Reading the interface of a minibinder against Acb2/Tad1

The starting design is a helical minibinder of 88 residues, aimed at an Acb2/Tad1 hairpin domain-containing protein. Its second, third and fourth helices lie against the target's helical hairpin, while its first reaches toward a loop. All structures and binding outcomes here come from computational prediction, with none measured.

Target sequence: MAHVYEGKPDARQLDTPAPTSRFRPRYRALTDEEKALHDTLKGKAEELEKLFEQVKDGRYKSLAFTSLEQSIMWIVKELTS

Starting design: SEKEEAKRFYESAIEYLKKMAKEPDEEGLKPLARGFVINLSNFMDIYAELGDEELEKALEQANEMRDRLYEKSKKARKIMRKVIRELT

Modelled complex:
Amino acid sequence: MAHVYEGKPDARQLDTPAPTSRFRPRYRALTDEEKALHDTLKGKAEELEKLFEQVKDGRYKSLAFTSLEQSIMWIVKELTS
Amino acid sequence: SEKEEAKRFYESAIEYLKKMAKEPDEEGLKPLARGFVINLSNFMDIYAELGDEELEKALEQANEMRDRLYEKSKKARKIMRKVIRELT
Repeated sequence: MAHVYEGKPDARQLDTPAPTSRFRPRYRALTDEEKALHDTLKGKAEELEKLFEQVKDGRYKSLAFTSLEQSIMWIVKELTS
Repeated sequence: SEKEEAKRFYESAIEYLKKMAKEPDEEGLKPLARGFVINLSNFMDIYAELGDEELEKALEQANEMRDRLYEKSKKARKIMRKVIRELT
């Protein structure tokens, strides 16, 4: 049984009966170096998030999570553009 | 117009956040978080192209709602991290 489709179809299925140019994924082939950097970026972000969790709860901690998430979304858009 | 399209993505993203604030379970949170991330991502693409001050303010407002959600729900924060990782 294929367990394949969780990362991709939901947005398309939820939001648009037809593809939009904005949502059409950036499916260009990445180089091996770009794939490795992509994996590294996500791995390092996860490491930072684990360290953030060790800090006491508060407003600044929530802001830190949001800022990191925003940064990752921007840099991955650039890497895969 | 592209600005009107960005506003629609923003409004959809905000509605997903409001639904997440009311959702008690991780199973229900995952599809809501996916809806948020996808709509925010589409909004961000248009914002980056236009640089519009109104869209910049909208992005700040969406992020504030998200960090307020995280203050109130560790469950929502946990699920959102997983979803962002999956979709990026």

Binder helix 2 packs around the target's Met73, Trp74 and Lys77. Helix 3 runs along the target from Arg59 to Gln70, and helix 4 faces its Glu46, Glu49 and Glu53. Mutations always refer to the binder, and each variant is made from the running best and compared with it.

Problem: What does F9Y, in helix 1, do to the starting design?

Solution: The ranking is about the same, so the starting design stays. Phe9 has no steady contact, and Tyr9 only grazes the target's Val4, apparently giving the added hydroxyl little to do.

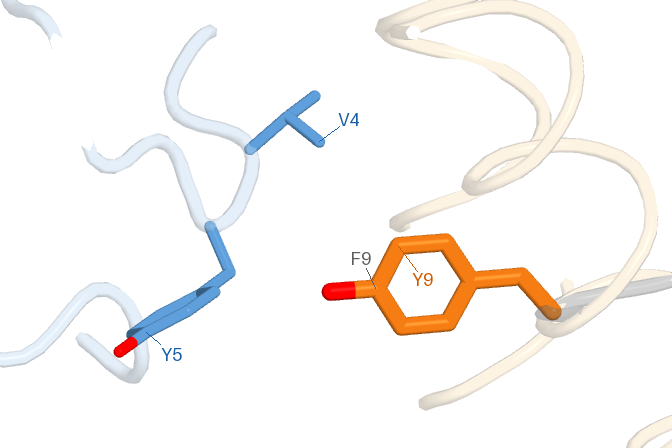
F9Y near the target's Val4 and Tyr5, with the old binder overlaid on the new pose; in close-ups, old side chains are gray, new ones orange and target residues blue. The close-ups each come from a single predicted structure, whose polar contacts are dashed; a bond that most other predictions lack is treated as absent in the text.

Problem: How does E2L/Q61E/V83A/I84F, spanning helices 1, 3 and 4, fare?

Solution: The modelled interface improves, and this becomes the running best. Phe84 keeps isoleucine's packing on the target's Glu69 and also reaches its Met73. Leu2 gives up a salt bridge to the target's Arg22, while binder positions 61 and 83 make no steady contact before or after. The pose shifts, and no single mutation can take the credit.

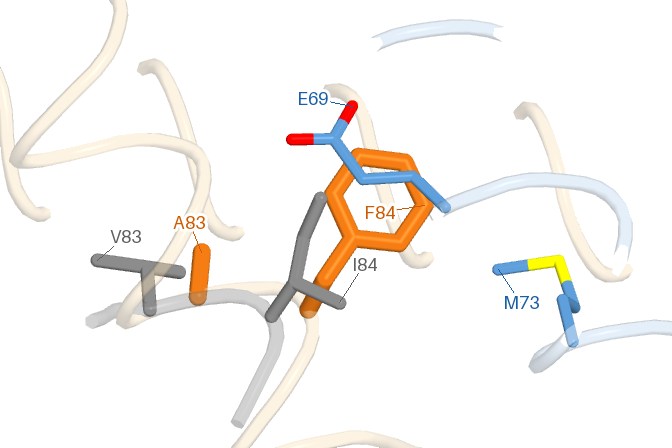
I84F and V83A, with the target's Glu69 and Met73.

Problem: What follows from K22H/S41M/M44A/R66Q, across helices 1 to 3?

Solution: It ranks far lower and is dropped. Met41 loses serine's side-chain hydrogen bond to the target's Lys77, and the short Ala44 no longer packs on that lysine. Gln66 reduces a salt bridge with the target's Glu69 to a hydrogen bond. Binder position 22 stays out of contact.

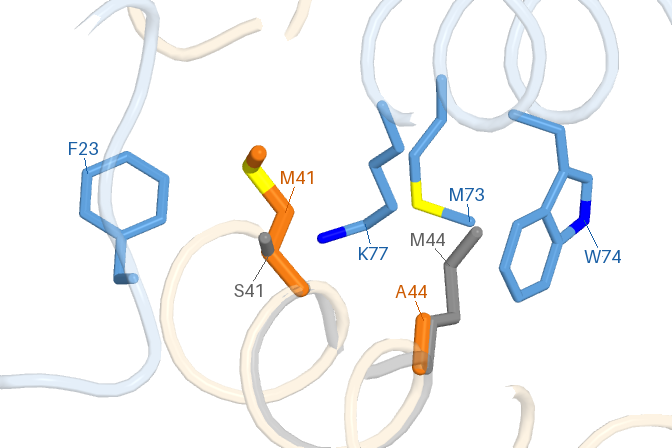
S41M and M44A with the target's Phe23, Met73, Trp74 and Lys77, the old binder overlaid on the new pose.

Problem: What about S41A/Y47R/E49D/R81K, in helices 2 and 4?

Solution: The modelled interface deteriorates sharply, and the variant is discarded. No reliable pose emerges, so the new contacts are unknown. Previously, Ser41 hydrogen-bonded to the target's Lys77, Tyr47 packed on its Trp74 and Arg81 paired with its Glu49, while the binder's own Glu49 had no steady partner. Disturbing several anchors together may be too much.

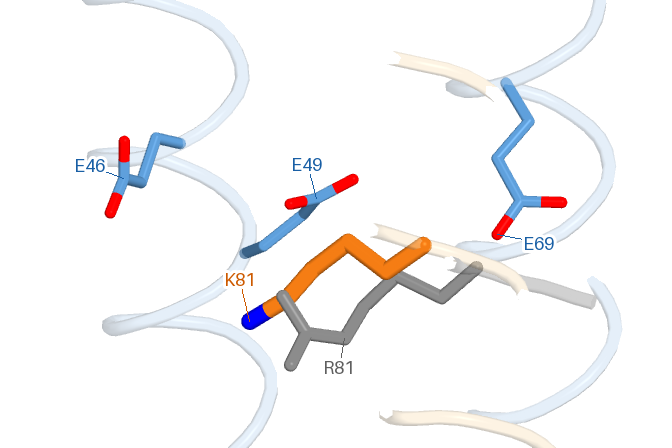
R81K, with the target's Glu46, Glu49 and Glu69.

Problem: What does R66Q, in helix 3, do alone?

Solution: It is predicted to diminish binding greatly and is not kept. Gln66 still packs on the target's Thr66 and hydrogen-bonds to its Glu69, but the salt bridge is gone. As the pose shifts, the binder's Glu71 and Thr88 also lose contacts. Positive charge here probably steadies the interface, and its removal could suffice to explain the earlier variant containing R66Q.

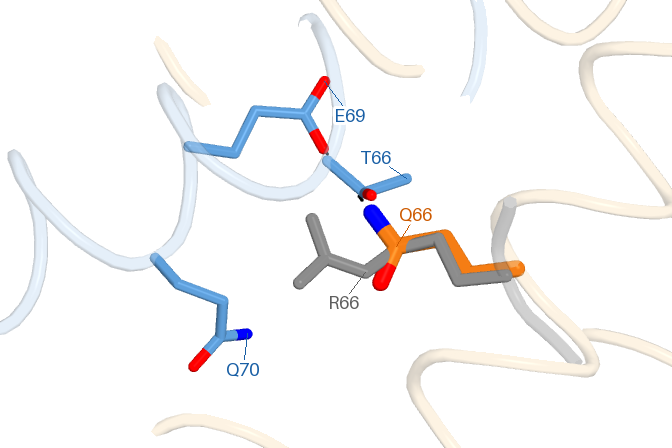
R66Q, with the target's Thr66, Glu69 and Gln70.

Problem: How does D45R, a charge reversal in helix 2, compare?

Solution: It ranks lower, so Asp45 stays. The aspartate forms salt bridges with the target's Arg24 and Lys77, whereas arginine only brushes Lys77. This positive patch appears to favor an acidic partner.

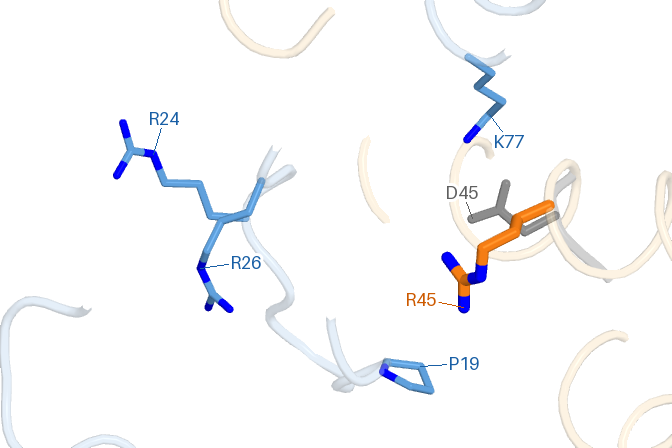
D45R, with the target's Pro19, Arg24, Arg26 and Lys77.

Problem: Where does V37I/R66L/E71N/R85E, across helices 2 to 4, rank?

Solution: It ranks much lower and is set aside. Leu66, Asn71 and Glu85 forfeit salt bridges to the target's Glu69, Arg59 and Glu46, respectively. Ile37, like valine, just skims the target's Met73. Lost charge pairing is a likely cause, though each mutation's share is unknown.

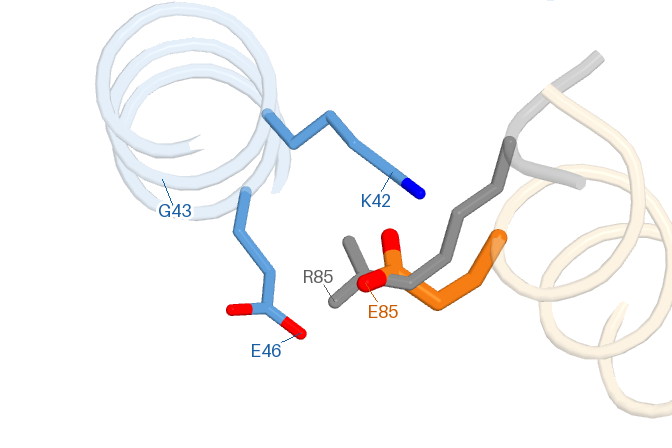
R85E, with the target's Lys42, Gly43 and Glu46.

Problem: What is the effect of L59F, in helix 3?

Solution: Predicted binding is essentially unchanged, and Leu59 stays. Phenylalanine keeps leucine's packing on the target's Gln70 and extends to its Trp74. The ring seems to fit, but added contact does not guarantee a gain.

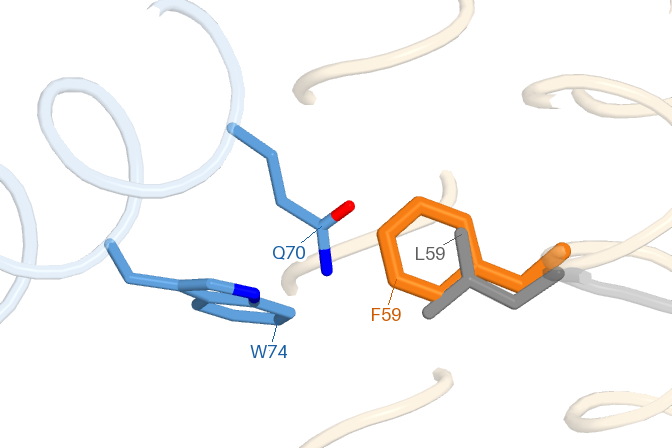
L59F, with the target's Gln70 and Trp74.

Problem: What happens with D67T, also in helix 3?

Solution: It is predicted to boost binding and becomes the running best. Thr67 retains the packing on the target's Ser62 and Leu63 and adds a hydrogen bond to its Thr66. Aspartate's salt bridge to the target's Arg59 disappears, but the binder's Glu64 takes up that pairing in the shifted pose. A small neutral hydroxyl side chain may suit this close-packed spot better than a charge.

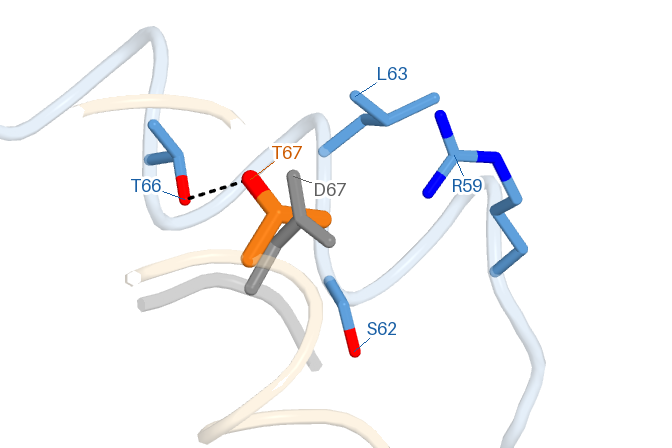
D67T, with the target's Arg59, Ser62, Leu63 and Thr66.

Problem: How does F84P, in helix 4, fare?

Solution: The modelled interface deteriorates severely, so Phe84 stays. Its ring packs on the target's Glu69 and Met73, whereas the proline variant has no trustworthy pose. Proline lacks a backbone amide hydrogen and probably disrupts the helix.

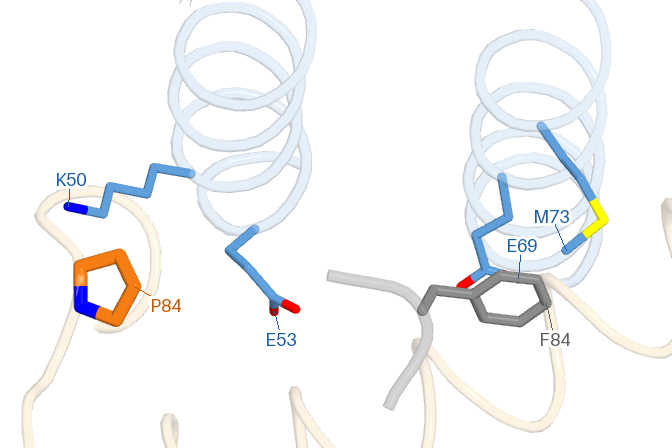
F84P with the target's Lys50, Glu53, Glu69 and Met73, the variant overlaid on the earlier design's pose.

Problem: What does E5S, in helix 1, change?

Solution: The ranking holds level, and the mutation is not adopted. Glu5 only grazes the target's Arg22, and serine makes no steady contact, so little seems to be at stake.

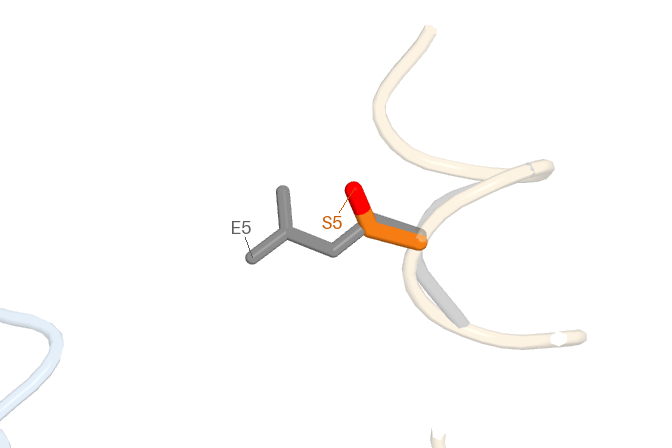
E5S, with the old binder overlaid on the new pose and no target residue near enough to draw.

Problem: What comes of S41R/N42L/N63R/R68Q, in helices 2 and 3?

Solution: Predicted binding falls steeply, and the variant is rejected. Arg41 loses serine's hydrogen bonds to the target's Lys77 and may be repelled by it. Arg63 trades a hydrogen bond with the target's Gln70 for bonds to its Thr66 and Ser67. Gln68 removes a like-charge encounter with the target's Arg59, but also the packing there. Binder position 42 has no steady contact either way.

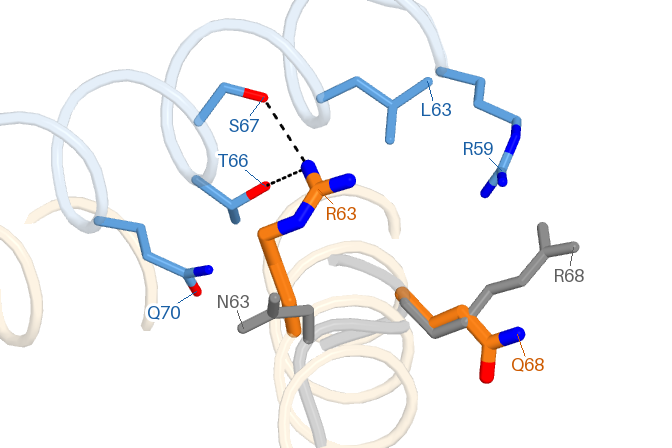
N63R and R68Q, with the target's Arg59, Leu63, Thr66, Ser67 and Gln70.

Problem: How does K19Y/E27Q/A48Y/R77Y, in helices 1, 2 and 4, compare?

Solution: It ranks far lower and is not carried forward. Tyr77 keeps arginine's packing on the target's Phe65 and avoids the like charge of its Lys61, but loses the salt bridge to its Glu53. Tyr48 packs on the target's Trp74 as alanine does, Tyr19 barely reaches the target, and position 27 stays clear. The lost bridge or added bulk might be responsible.

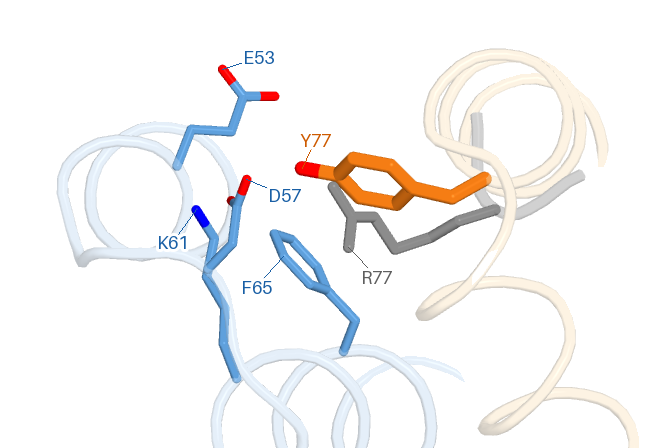
R77Y, with the target's Glu53, Asp57, Lys61 and Phe65.

Problem: What about E15K/E27F/I38V/M44K, in helices 1 and 2?

Solution: The modelled interface deteriorates greatly, leaving the running best in place. Of these positions, only Met44 has steady contacts, packing on the target's Met73, Trp74 and Lys77. Lys44 loses them all, and the binder's Ser41 lets go too. A charge on this largely hydrophobic patch is the likeliest cause, though it is not tested alone.

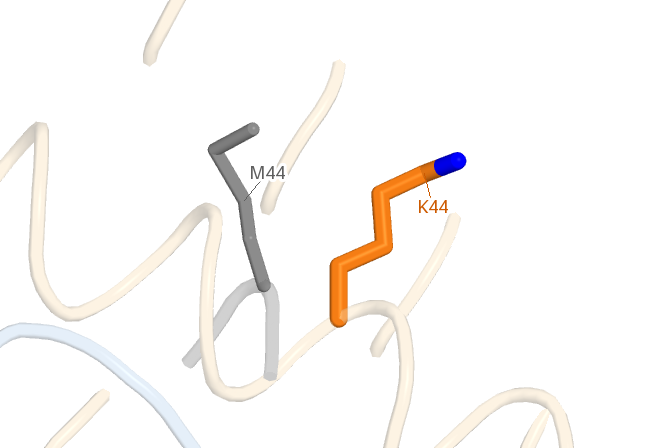
M44K, with the old binder overlaid on the new pose and no target residue within drawing range.

Problem: Where does Y16N/M44I/E71D/T88R, spread along the chain, rank?

Solution: It ranks lower and is dropped. Ile44 keeps the target's Trp74 and Lys77 but misses its Met73. Asp71 preserves the salt bridge to the target's Arg59, though not the packing. At the binder's tip, Arg88 loses threonine's backbone hydrogen bond to the target's His38 and its packing on Ile72 and Val76. Binder position 16 remains marginal. The lost packing plausibly adds up.

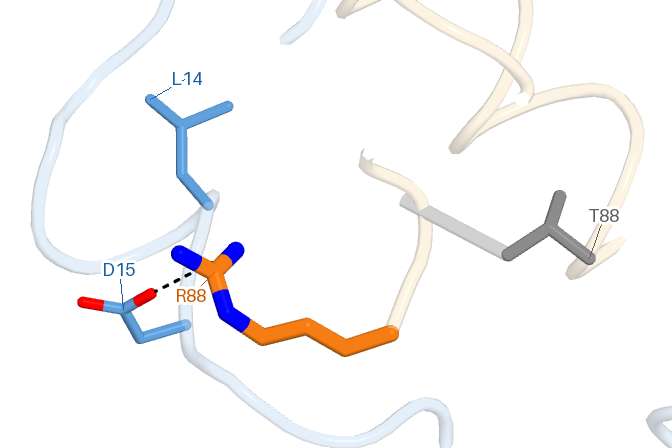
T88R with the target's Leu14 and Asp15, the old binder overlaid on the new pose.

Problem: What does F84V, a smaller side chain in helix 4, do?

Solution: Predicted binding stays about the same, and Phe84 is retained. Valine packs on the target's Glu69 but not its Met73. The ring's extra reach thus seems dispensable, which cautions against crediting I84F alone for the earlier gain.

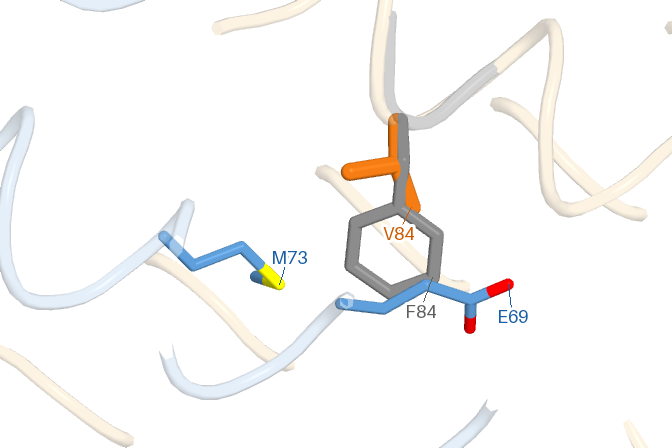
F84V with the target's Glu69 and Met73, the old binder overlaid on the new pose.

Problem: How does F84Y compare at the same position?

Solution: It ranks about level, so the running best stands. Tyrosine packs on the target's Glu69 and Met73 as phenylalanine does, and its hydroxyl brings no evident benefit.

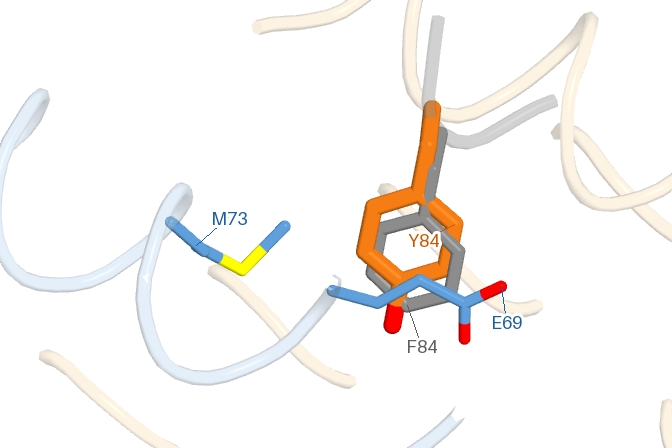
F84Y, with the target's Glu69 and Met73.

The overall best carries E2L/Q61E/D67T/V83A/I84F. It ranks far higher than the starting design, and its interface is predicted with confidence.

Final design: SLKEEAKRFYESAIEYLKKMAKEPDEEGLKPLARGFVINLSNFMDIYAELGDEELEKALEEANEMRTRLYEKSKKARKIMRKAFRELT

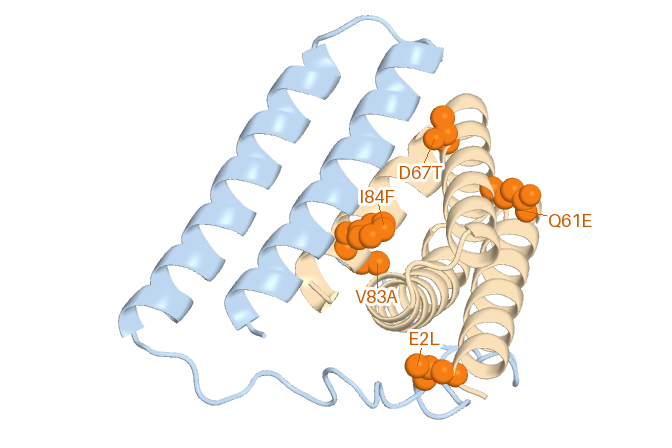
The final complex, with the target pale blue, the binder pale orange and side chains differing from the start as orange spheres.

The predictions favor complementary charges around close packing. Single mutations give the clearest guidance: positive Arg66 opposite the target's Glu69, acidic Asp45 beside its Lys77, and threonine over aspartate at binder position 67, against the target's Ser62, Leu63 and Thr66. Binder position 84 accepts phenylalanine, tyrosine or valine, while the substitutions at 5, 9 and 59 make little difference.

Combined variants suggest, less firmly, keeping the binder's small polar Ser41 and hydrophobic Met44 on the target's Met73, Trp74 and Lys77 patch, with Tyr47 against that tryptophan. They also support acidic Glu71 facing the target's Arg59, basic Arg77 and Arg81 facing its Glu53 and Glu49, and compact Thr88 on its Ile72 and Val76. The models disfavor neutralizing binder position 66, placing positive charge near the target's Lys77, and putting proline at position 84 of the binder's last helix.